Editing an antibody against an OmpA family protein

A binder at this site must cover helices bearing small and nonpolar side chains while accommodating the charged residues in and around the adjoining loops. Burying nonpolar surface generally helps, but burying a charge without a partner is costly. The target is an OmpA family protein from a Gammaproteobacteria bacterium, and the binder is an antibody Fv. Nothing here is measured: all structures and binding effects are computed predictions.

Target sequence: MVPTDDDGRAVSTTFNFEFDKSDISTADFTRLQQIAKRLTEHRDRTATISGHCDERGTREYNLALGERRAKAVADFLMSAGVRESQITTKSMGEEVPLDAASTEAAWAKNRRAVIDIR

Starting antibody: VH: EVQLVESGAEVKKPGSSVKVSCKASGGIFKKFVLTWVRQAPGQGLEWVGGFIILLDTANYAQKFQGRVTITADESTSTAYMELTSLTSEDTAVYYCARVFQSKEDEEVPWGQGTLVTVSS VL: DIQLTQSPSSLSASVGDRVTITCQASQDISKWLNWYQQKPGKAPNLLIYDASNLQTGVPSRFRGSGSGTDFTFTISSLQPEDIATYYCQQEFKYPWTFGQGTRLEIK

Predicted complex (target, then binder):
Amino acid sequence: MVPTDDDGRAVSTTFNFEFDKSDISTADFTRLQQIAKRLTEHRDRTATISGHCDERGTREYNLALGERRAKAVADFLMSAGVRESQITTKSMGEEVPLDAASTEAAWAKNRRAVIDIR
Amino acid sequence: EVQLVESGAEVKKPGSSVKVSCKASGGIFKKFVLTWVRQAPGQGLEWVGGFIILLDTANYAQKFQGRVTITADESTSTAYMELTSLTSEDTAVYYCARVFQSKEDEEVPWGQGTLVTVSS
Amino acid sequence: DIQLTQSPSSLSASVGDRVTITCQASQDISKWLNWYQQKPGKAPNLLIYDASNLQTGVPSRFRGSGSGTDFTFTISSLQPEDIATYYCQQEFKYPWTFGQGTRLEIK
Repeated sequence: MVPTDDDGRAVSTTFNFEFDKSDISTADFTRLQQIAKRLTEHRDRTATISGHCDERGTREYNLALGERRAKAVADFLMSAGVRESQITTKSMGEEVPLDAASTEAAWAKNRRAVIDIR
Repeated sequence: EVQLVESGAEVKKPGSSVKVSCKASGGIFKKFVLTWVRQAPGQGLEWVGGFIILLDTANYAQKFQGRVTITADESTSTAYMELTSLTSEDTAVYYCARVFQSKEDEEVPWGQGTLVTVSS
Repeated sequence: DIQLTQSPSSLSASVGDRVTITCQASQDISKWLNWYQQKPGKAPNLLIYDASNLQTGVPSRFRGSGSGTDFTFTISSLQPEDIATYYCQQEFKYPWTFGQGTRLEIK
């Protein structure tokens, strides 16, 4: 399922984070609200949320940070009416980069949470 | 600790409108999902509609579509249900309630109910 | 709309009895069914959510089960304070709907 905005345009399901942060940017609230609306319309719809980090820090630290990023997104969805049992969170830590380069541009892409909607 | 307090009973004439308020205390109002349920005297429960505050989105039962408007005011932590074109069949107790969202929701209270009487 | 049909519409039982109430949905609603208790003169109170999970503070004598179209609510040992009307309610999709209710009285 691909979520859409009010005009029927596809909505990105990738949400980026600042270095070492798990706070959701207010710029992302509208996209998250649109995703939540689709999930609340039918309780059999589910979301798997994967948290990701850039390479800096230990693998163990980044596994925990990825989980915090996924949980932040899950908490937003639940506040928007999504039932807890519709959501699964997981962390990939630093192990699945979008861009493996050791540059700020690559790291910014890697710091993310991704929602897969069934 | 979370409480919902509704406005007082009302007596209305056919053809008029009623607006019932539901004030929340405790918890974080923005995160609430609310539902409105009515019960005619001696009858069962009937879903009127609901409101997801974070989404600013209402959903209504089909029989009320076009006559009911559910809103919320975050600044006063108060939700409202307005029903128009009243008939005697609308005589009921109207409840607001918090909808269960997660196991961490230890309190999913109901308001005390608002009796609306539509005299024919 | 999804119609919920409860059985029986009313029943009487003795303290200590096992009480069973059923709710049948007009289509598959998976697990998305709640049970409410409404004591005379009071607002309803959530007992069971998502077919089988007890809400916080609800006594363990209350139990729910089922999925799909057929759901069961059970009180393992009836107590005097369980005099109430019981309702099932689905939250599978809008519009949400209630069953017609089951009035339970103590003999």

Residues are numbered sequentially along each chain. Initially, heavy-chain I52, L54 and L55 cover a helical patch that includes target Q33, K37, T40, F76, S79 and A80. The heavy-chain CDR-H3 loop runs past target R83 and E84, while light-chain D50 and E91 form salt bridges with target R83. Each mutant is compared with the reference, the best design so far, beginning with this one.

1. Problem: In the model, does heavy-chain L54->I tighten or loosen the complex? Solution: It loosens the predicted complex, so the reference stands. Isoleucine still lies against target F76, S79 and A80, but the backbone hydrogen bond to target Q33 disappears. Nearby, heavy-chain I52 loses target T40 and heavy-chain L55 loses target K37. Branching closer to the backbone may unsettle this loop, and new light-chain hydrogen bonds to target R43 and D44 do not compensate.

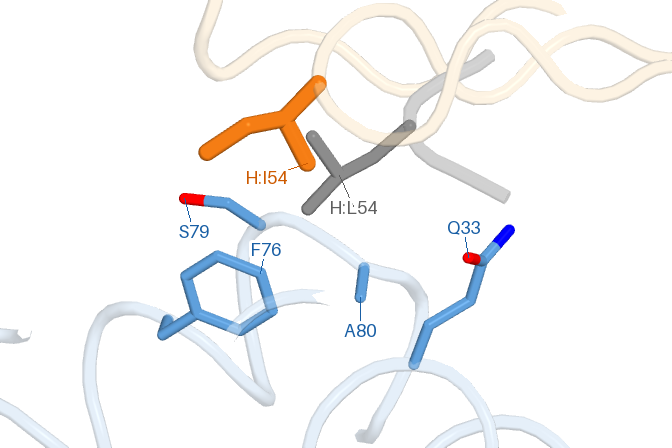
Heavy-chain L54->I beside target Q33, F76, S79 and A80, with the old side chain gray, the new one orange and target residues blue. These views use one predicted model apiece and draw its polar contacts as dashes; the description keeps to bonds found in a majority of the models.

2. Problem: With light-chain S30->G, is predicted binding tightened or loosened? Solution: Seemingly neither, and the reference is kept. Serine only grazes target D44, and glycine makes no lasting contact. The hydroxyl at this edge of the interface appears to contribute little.

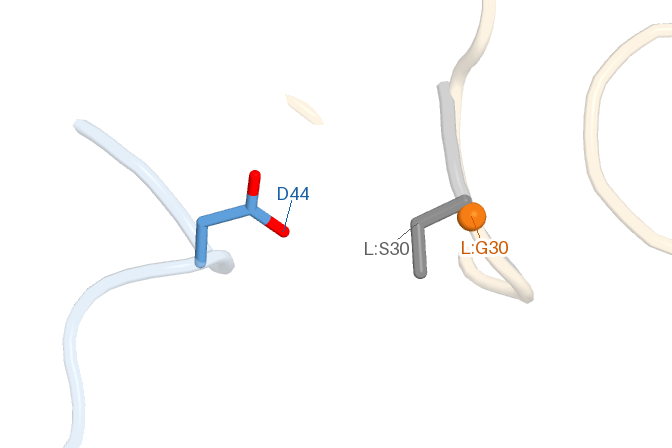
Light-chain S30->G near target D44.

3. Problem: If we make heavy-chain L55->W + light-chain Y94->H, do we lose affinity? Solution: Yes, predicted affinity falls sharply, and both edits are dropped. In the reference, the leucine nestles among target Q33, K37 and A80, and the tyrosine rests against target E41. The mutant cannot be placed reliably, so its contacts are unknown. Tryptophan may be too bulky for the helical patch, but the histidine could also be responsible.

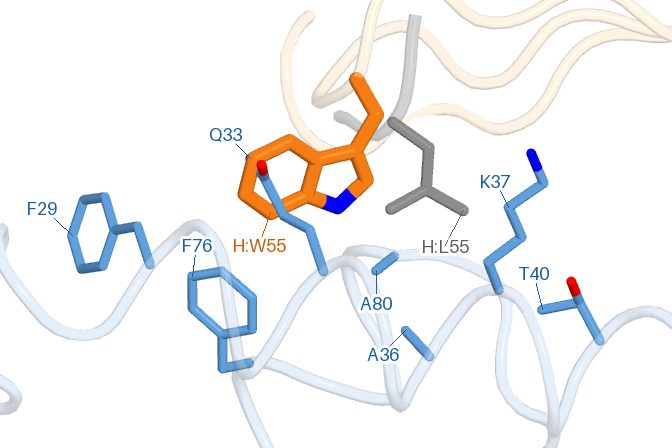
Heavy-chain L55->W, laid onto the reference pose, among target F29, Q33, A36, K37, T40, F76 and A80.

4. Problem: Does light-chain W32->R + F92->D tighten or loosen the modelled complex? Solution: It loosens it greatly, leaving the reference in place. The tryptophan covers target R43, R83 and Q86, while the phenylalanine meets target H42 and D44 and shares a backbone hydrogen bond with target R43. No trustworthy pose emerges for the mutant. Replacing these rings would put arginine near arginines and aspartate near aspartate, so repulsion and lost packing are both plausible causes.

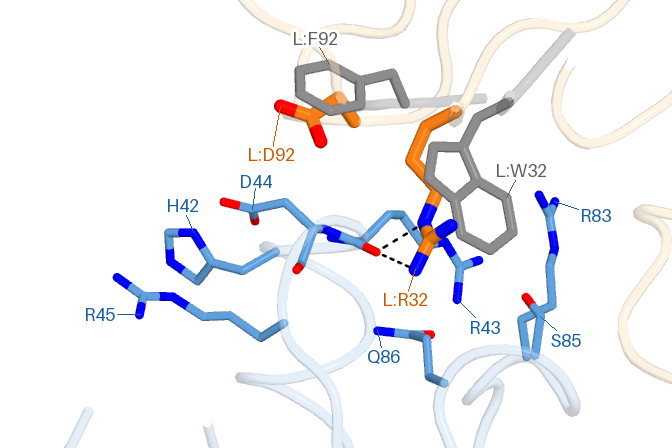
Light-chain W32->R + F92->D with target H42, R43, D44, R45, R83, S85 and Q86.

5. Problem: With light-chain W32->F + K93->T, is binding expected to tighten or loosen? Solution: It tightens, by the look of the model, and this mutant becomes the reference. Phenylalanine gives up target Q86 but stays against target R43 and R83, and threonine lets go of the lysine's contact with target H42. Light-chain D50 now presses against target R83, and heavy-chain E104 gains a salt bridge to target K71, though it also nears the like-charged target D75. Backbone hydrogen bonds to target R43 and R83 are lost. A smaller ring may fit better between the arginines, or removing lysine may ease repulsion from this basic region; the paired edits cannot separate these explanations.

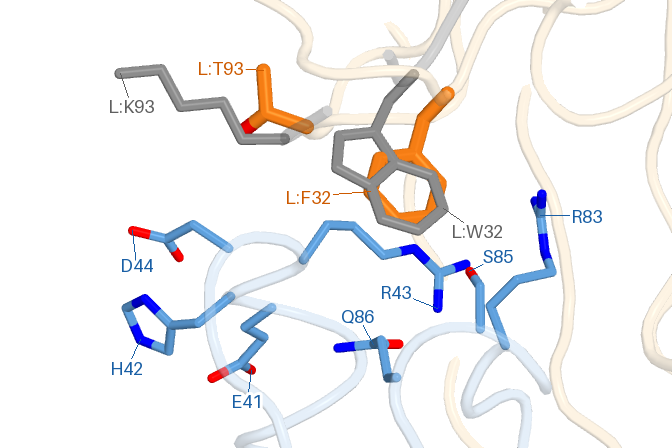
Light-chain W32->F + K93->T with target E41, H42, R43, D44, R83, S85 and Q86.

6. Problem: If we make heavy-chain K31->S + light-chain F32->Q, do we lose affinity? Solution: Yes, computed affinity drops steeply, and neither edit is kept. Serine preserves the lysine's contact with target S79, whereas glutamine retains target R43 but loses target R83. The heavy-chain hydrogen bond to target Q33 and salt bridge to target K71 also go. Aromatic faces suit arginine's flat, charged group, so losing the ring is the likelier cause, although it is not isolated.

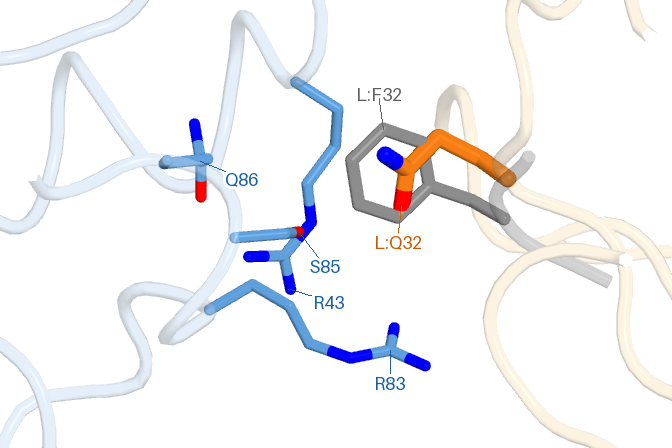
Light-chain F32->Q with target R43, R83, S85 and Q86.

7. Problem: In the model, does heavy-chain E104->Q + light-chain F32->N tighten or loosen the complex? Solution: It loosens the predicted complex substantially, so the reference holds. Glutamine removes the repulsion from target D75 but also the salt bridge to target K71. The short asparagine loses target R83 and only brushes target R43. Again, a polar replacement for the ring accompanies a large decline, though the heavy-chain edit may share the blame.

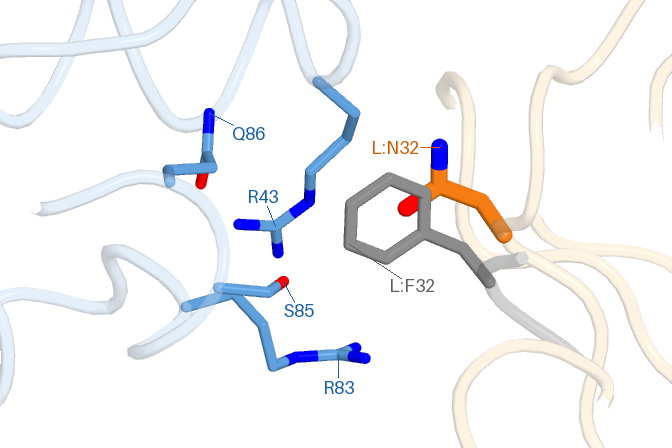
Light-chain F32->N with target R43, R83, S85 and Q86.

8. Problem: With heavy-chain L54->F, is modelled binding tightened or loosened? Solution: Loosened, by the look of it, and leucine stays. Phenylalanine still reaches target F76, S79 and A80, but the backbone hydrogen bond to target Q33 is lost. CDR-H3 contacts shift too, gaining target G81 while giving up packing against target R83 and E84. Since isoleucine also fares worse, this spot seems to favor leucine's shape over nonpolar bulk alone.

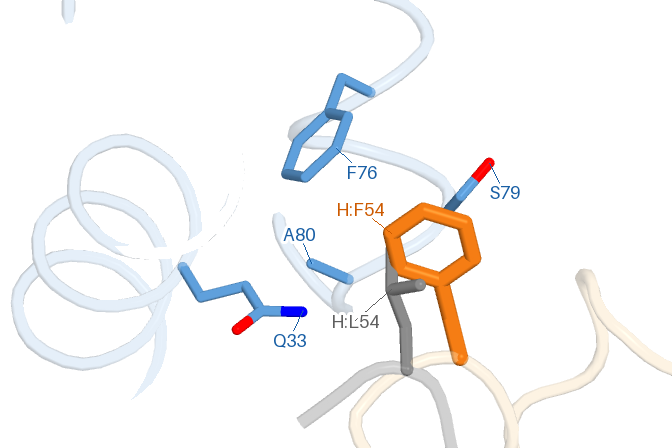
Heavy-chain L54->F beside target Q33, F76, S79 and A80.

9. Problem: If we make heavy-chain F100->L, do we lose affinity? Solution: No, we gain it in the prediction, and the mutant becomes the reference. The ring's contact with target R83 gives way to a backbone hydrogen bond with that residue. Heavy-chain K103 forms a salt bridge with target E84, and heavy-chain Q101 settles against target G81 while losing its hydrogen bond to the backbone of target M78. A smaller aliphatic side chain may let the loop seat better. The new backbone bond is probably not the whole explanation, since the starting design makes it with phenylalanine.

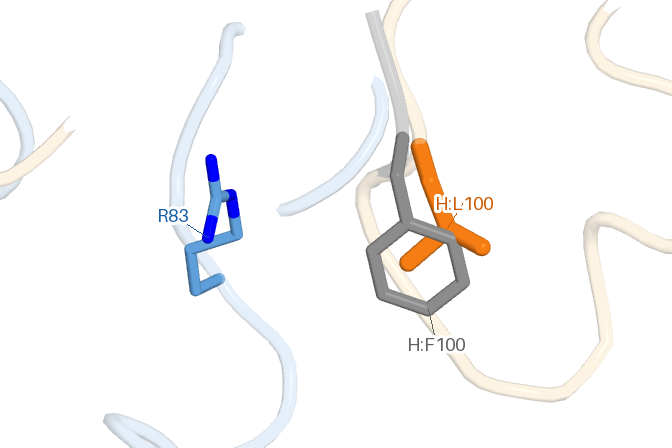
Heavy-chain F100->L beside target R83.

10. Problem: Does light-chain D50->R + E91->R tighten or loosen the computed complex? Solution: It loosens it severely, and the reference is unchanged. Both acidic side chains form salt bridges with target R83, and the glutamate's backbone also hydrogen-bonds to target R43. The model finds no dependable placement for the mutant. Reversing the charges presumably turns attraction to target R83 into repulsion, though the cost of each edit is unknown.

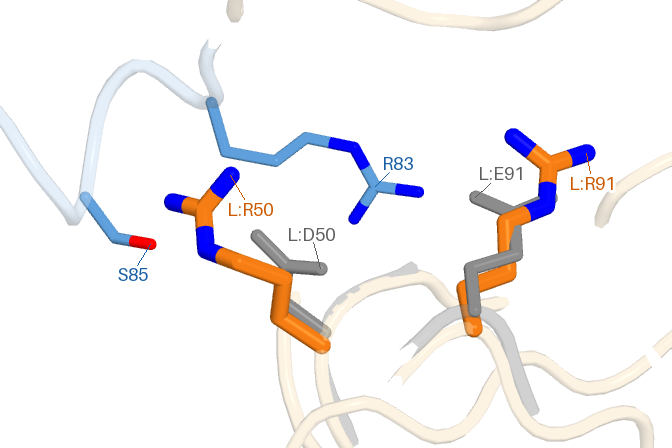
Light-chain D50->R + E91->R, laid onto the reference pose, near target R83 and S85.

11. Problem: With heavy-chain V33->I + S102->G, is predicted binding tightened or loosened? Solution: Much loosened, it appears, so both edits are discarded. Valine only skims target S79 and G81, while isoleucine presses against the latter. Glycine nearly abandons the serine's contact with target E84. Heavy-chain L100 and Q101 lose their backbone hydrogen bonds to target R83 and E84, respectively. Isoleucine may crowd the loop out of position, or glycine may make it too flexible.

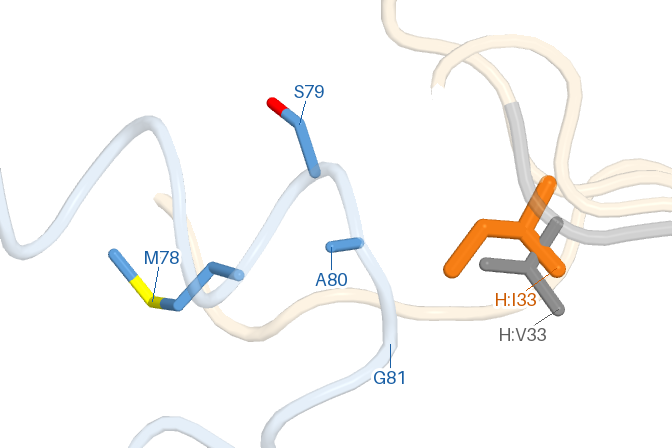
Heavy-chain V33->I near target M78, S79, A80 and G81.

12. Problem: If we make heavy-chain L100->I + Q101->I, do we lose affinity? Solution: No, modelled affinity rises, and this mutant becomes the reference. Heavy-chain I100 keeps the backbone hydrogen bond to target R83. Heavy-chain I101 keeps the glutamine's contacts with target M78 and G81 and its backbone pairing with target E84, and now also lies against target R83. Isoleucine may suit these nonpolar surfaces and favor an extended backbone, though neither edit can take sole credit. Heavy-chain L54 loses its hydrogen bond to target Q33, so that bond is evidently dispensable.

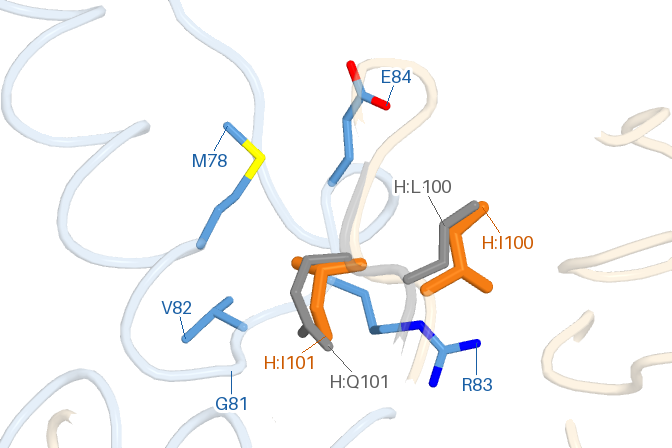
Heavy-chain L100->I + Q101->I with target M78, G81, V82, R83 and E84.

13. Problem: In the model, does heavy-chain K30->T tighten or loosen the complex? Solution: Neither; predicted binding is about the same, and the reference stays. Lysine and threonine each make only glancing contact with target S79, suggesting that the charge here matters little.

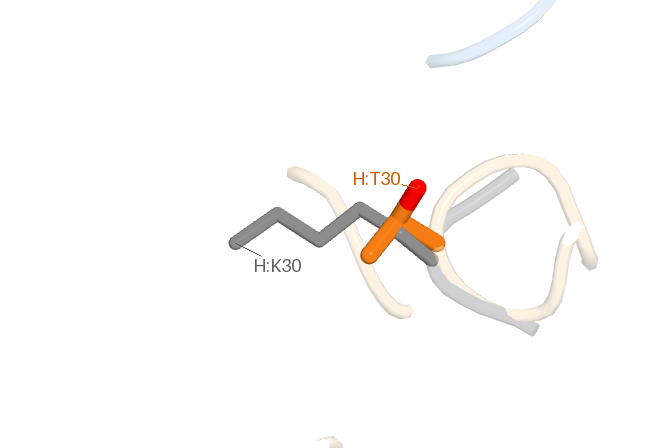
Heavy-chain K30->T, with no target residue close enough to be drawn.

14. Problem: With heavy-chain K30->P + I52->M, is binding expected to tighten or loosen? Solution: It loosens greatly in the model, and neither edit is carried forward. Proline, like lysine, scarcely meets target S79. Methionine retains the isoleucine's contact with target T40 but loses target A80, and new light-chain hydrogen bonds to target E41 and R43 do not offset the decline. The lost packing is a plausible cause, but proline could distort its loop even where threonine is tolerated.

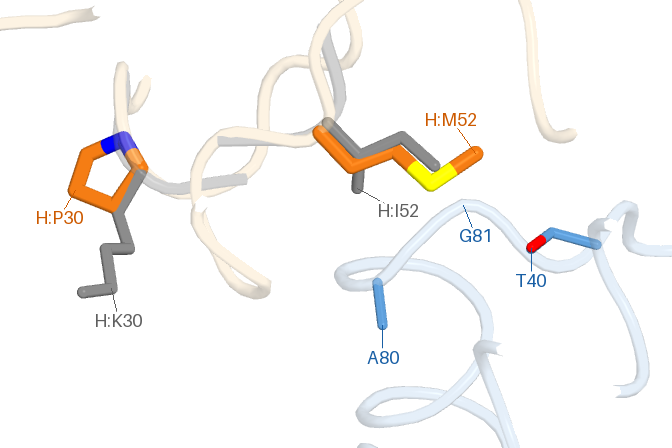
Heavy-chain K30->P + I52->M with target T40, A80 and G81.

The best design overall is mutant 12, which differs from the start by heavy-chain F100->I + Q101->I and light-chain W32->F + K93->T. It is predicted to bind far better than the start, with a confidently modelled interface.

Final antibody: VH: EVQLVESGAEVKKPGSSVKVSCKASGGIFKKFVLTWVRQAPGQGLEWVGGFIILLDTANYAQKFQGRVTITADESTSTAYMELTSLTSEDTAVYYCARVIISKEDEEVPWGQGTLVTVSS VL: DIQLTQSPSSLSASVGDRVTITCQASQDISKFLNWYQQKPGKAPNLLIYDASNLQTGVPSRFRGSGSGTDFTFTISSLQPEDIATYYCQQEFTYPWTFGQGTRLEIK

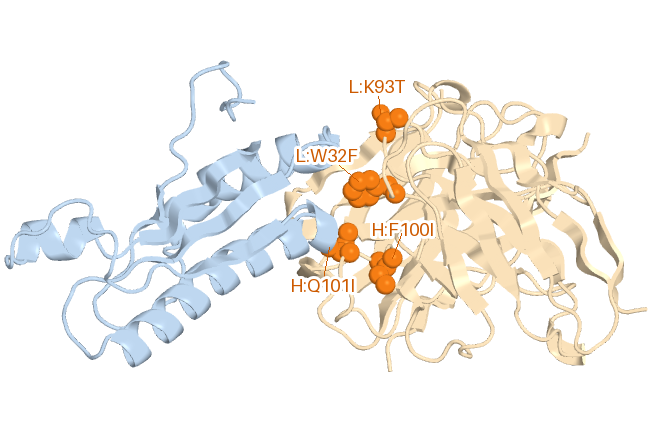
The whole final complex, with the target pale blue, the binder pale orange and the side chains that differ from the start as orange spheres.

The predictions favor a binder that surrounds target R83, with acidic partners at light-chain 50 and 91 and an aromatic ring at light-chain 32 that also reaches target R43. They retain light-chain F92 against target R43 and D44. Along target M78 to E84, they favor branched aliphatic side chains at heavy-chain 100 and 101, with backbone hydrogen bonds to target R83 and E84, followed by heavy-chain S102 and K103 against target E84. On the helical patch around target A80, they favor keeping heavy-chain I52, L54 and L55. Position 30 of each chain tolerates at least one smaller replacement.

The predictions argue against isoleucine or phenylalanine at heavy-chain 54. With less certainty, because the edits come in pairs, they also discourage positive charges facing target R83, polar replacements for the light-chain rings, extra bulk at heavy-chain 33 or 55, methionine at heavy-chain 52 and glycine at heavy-chain 102.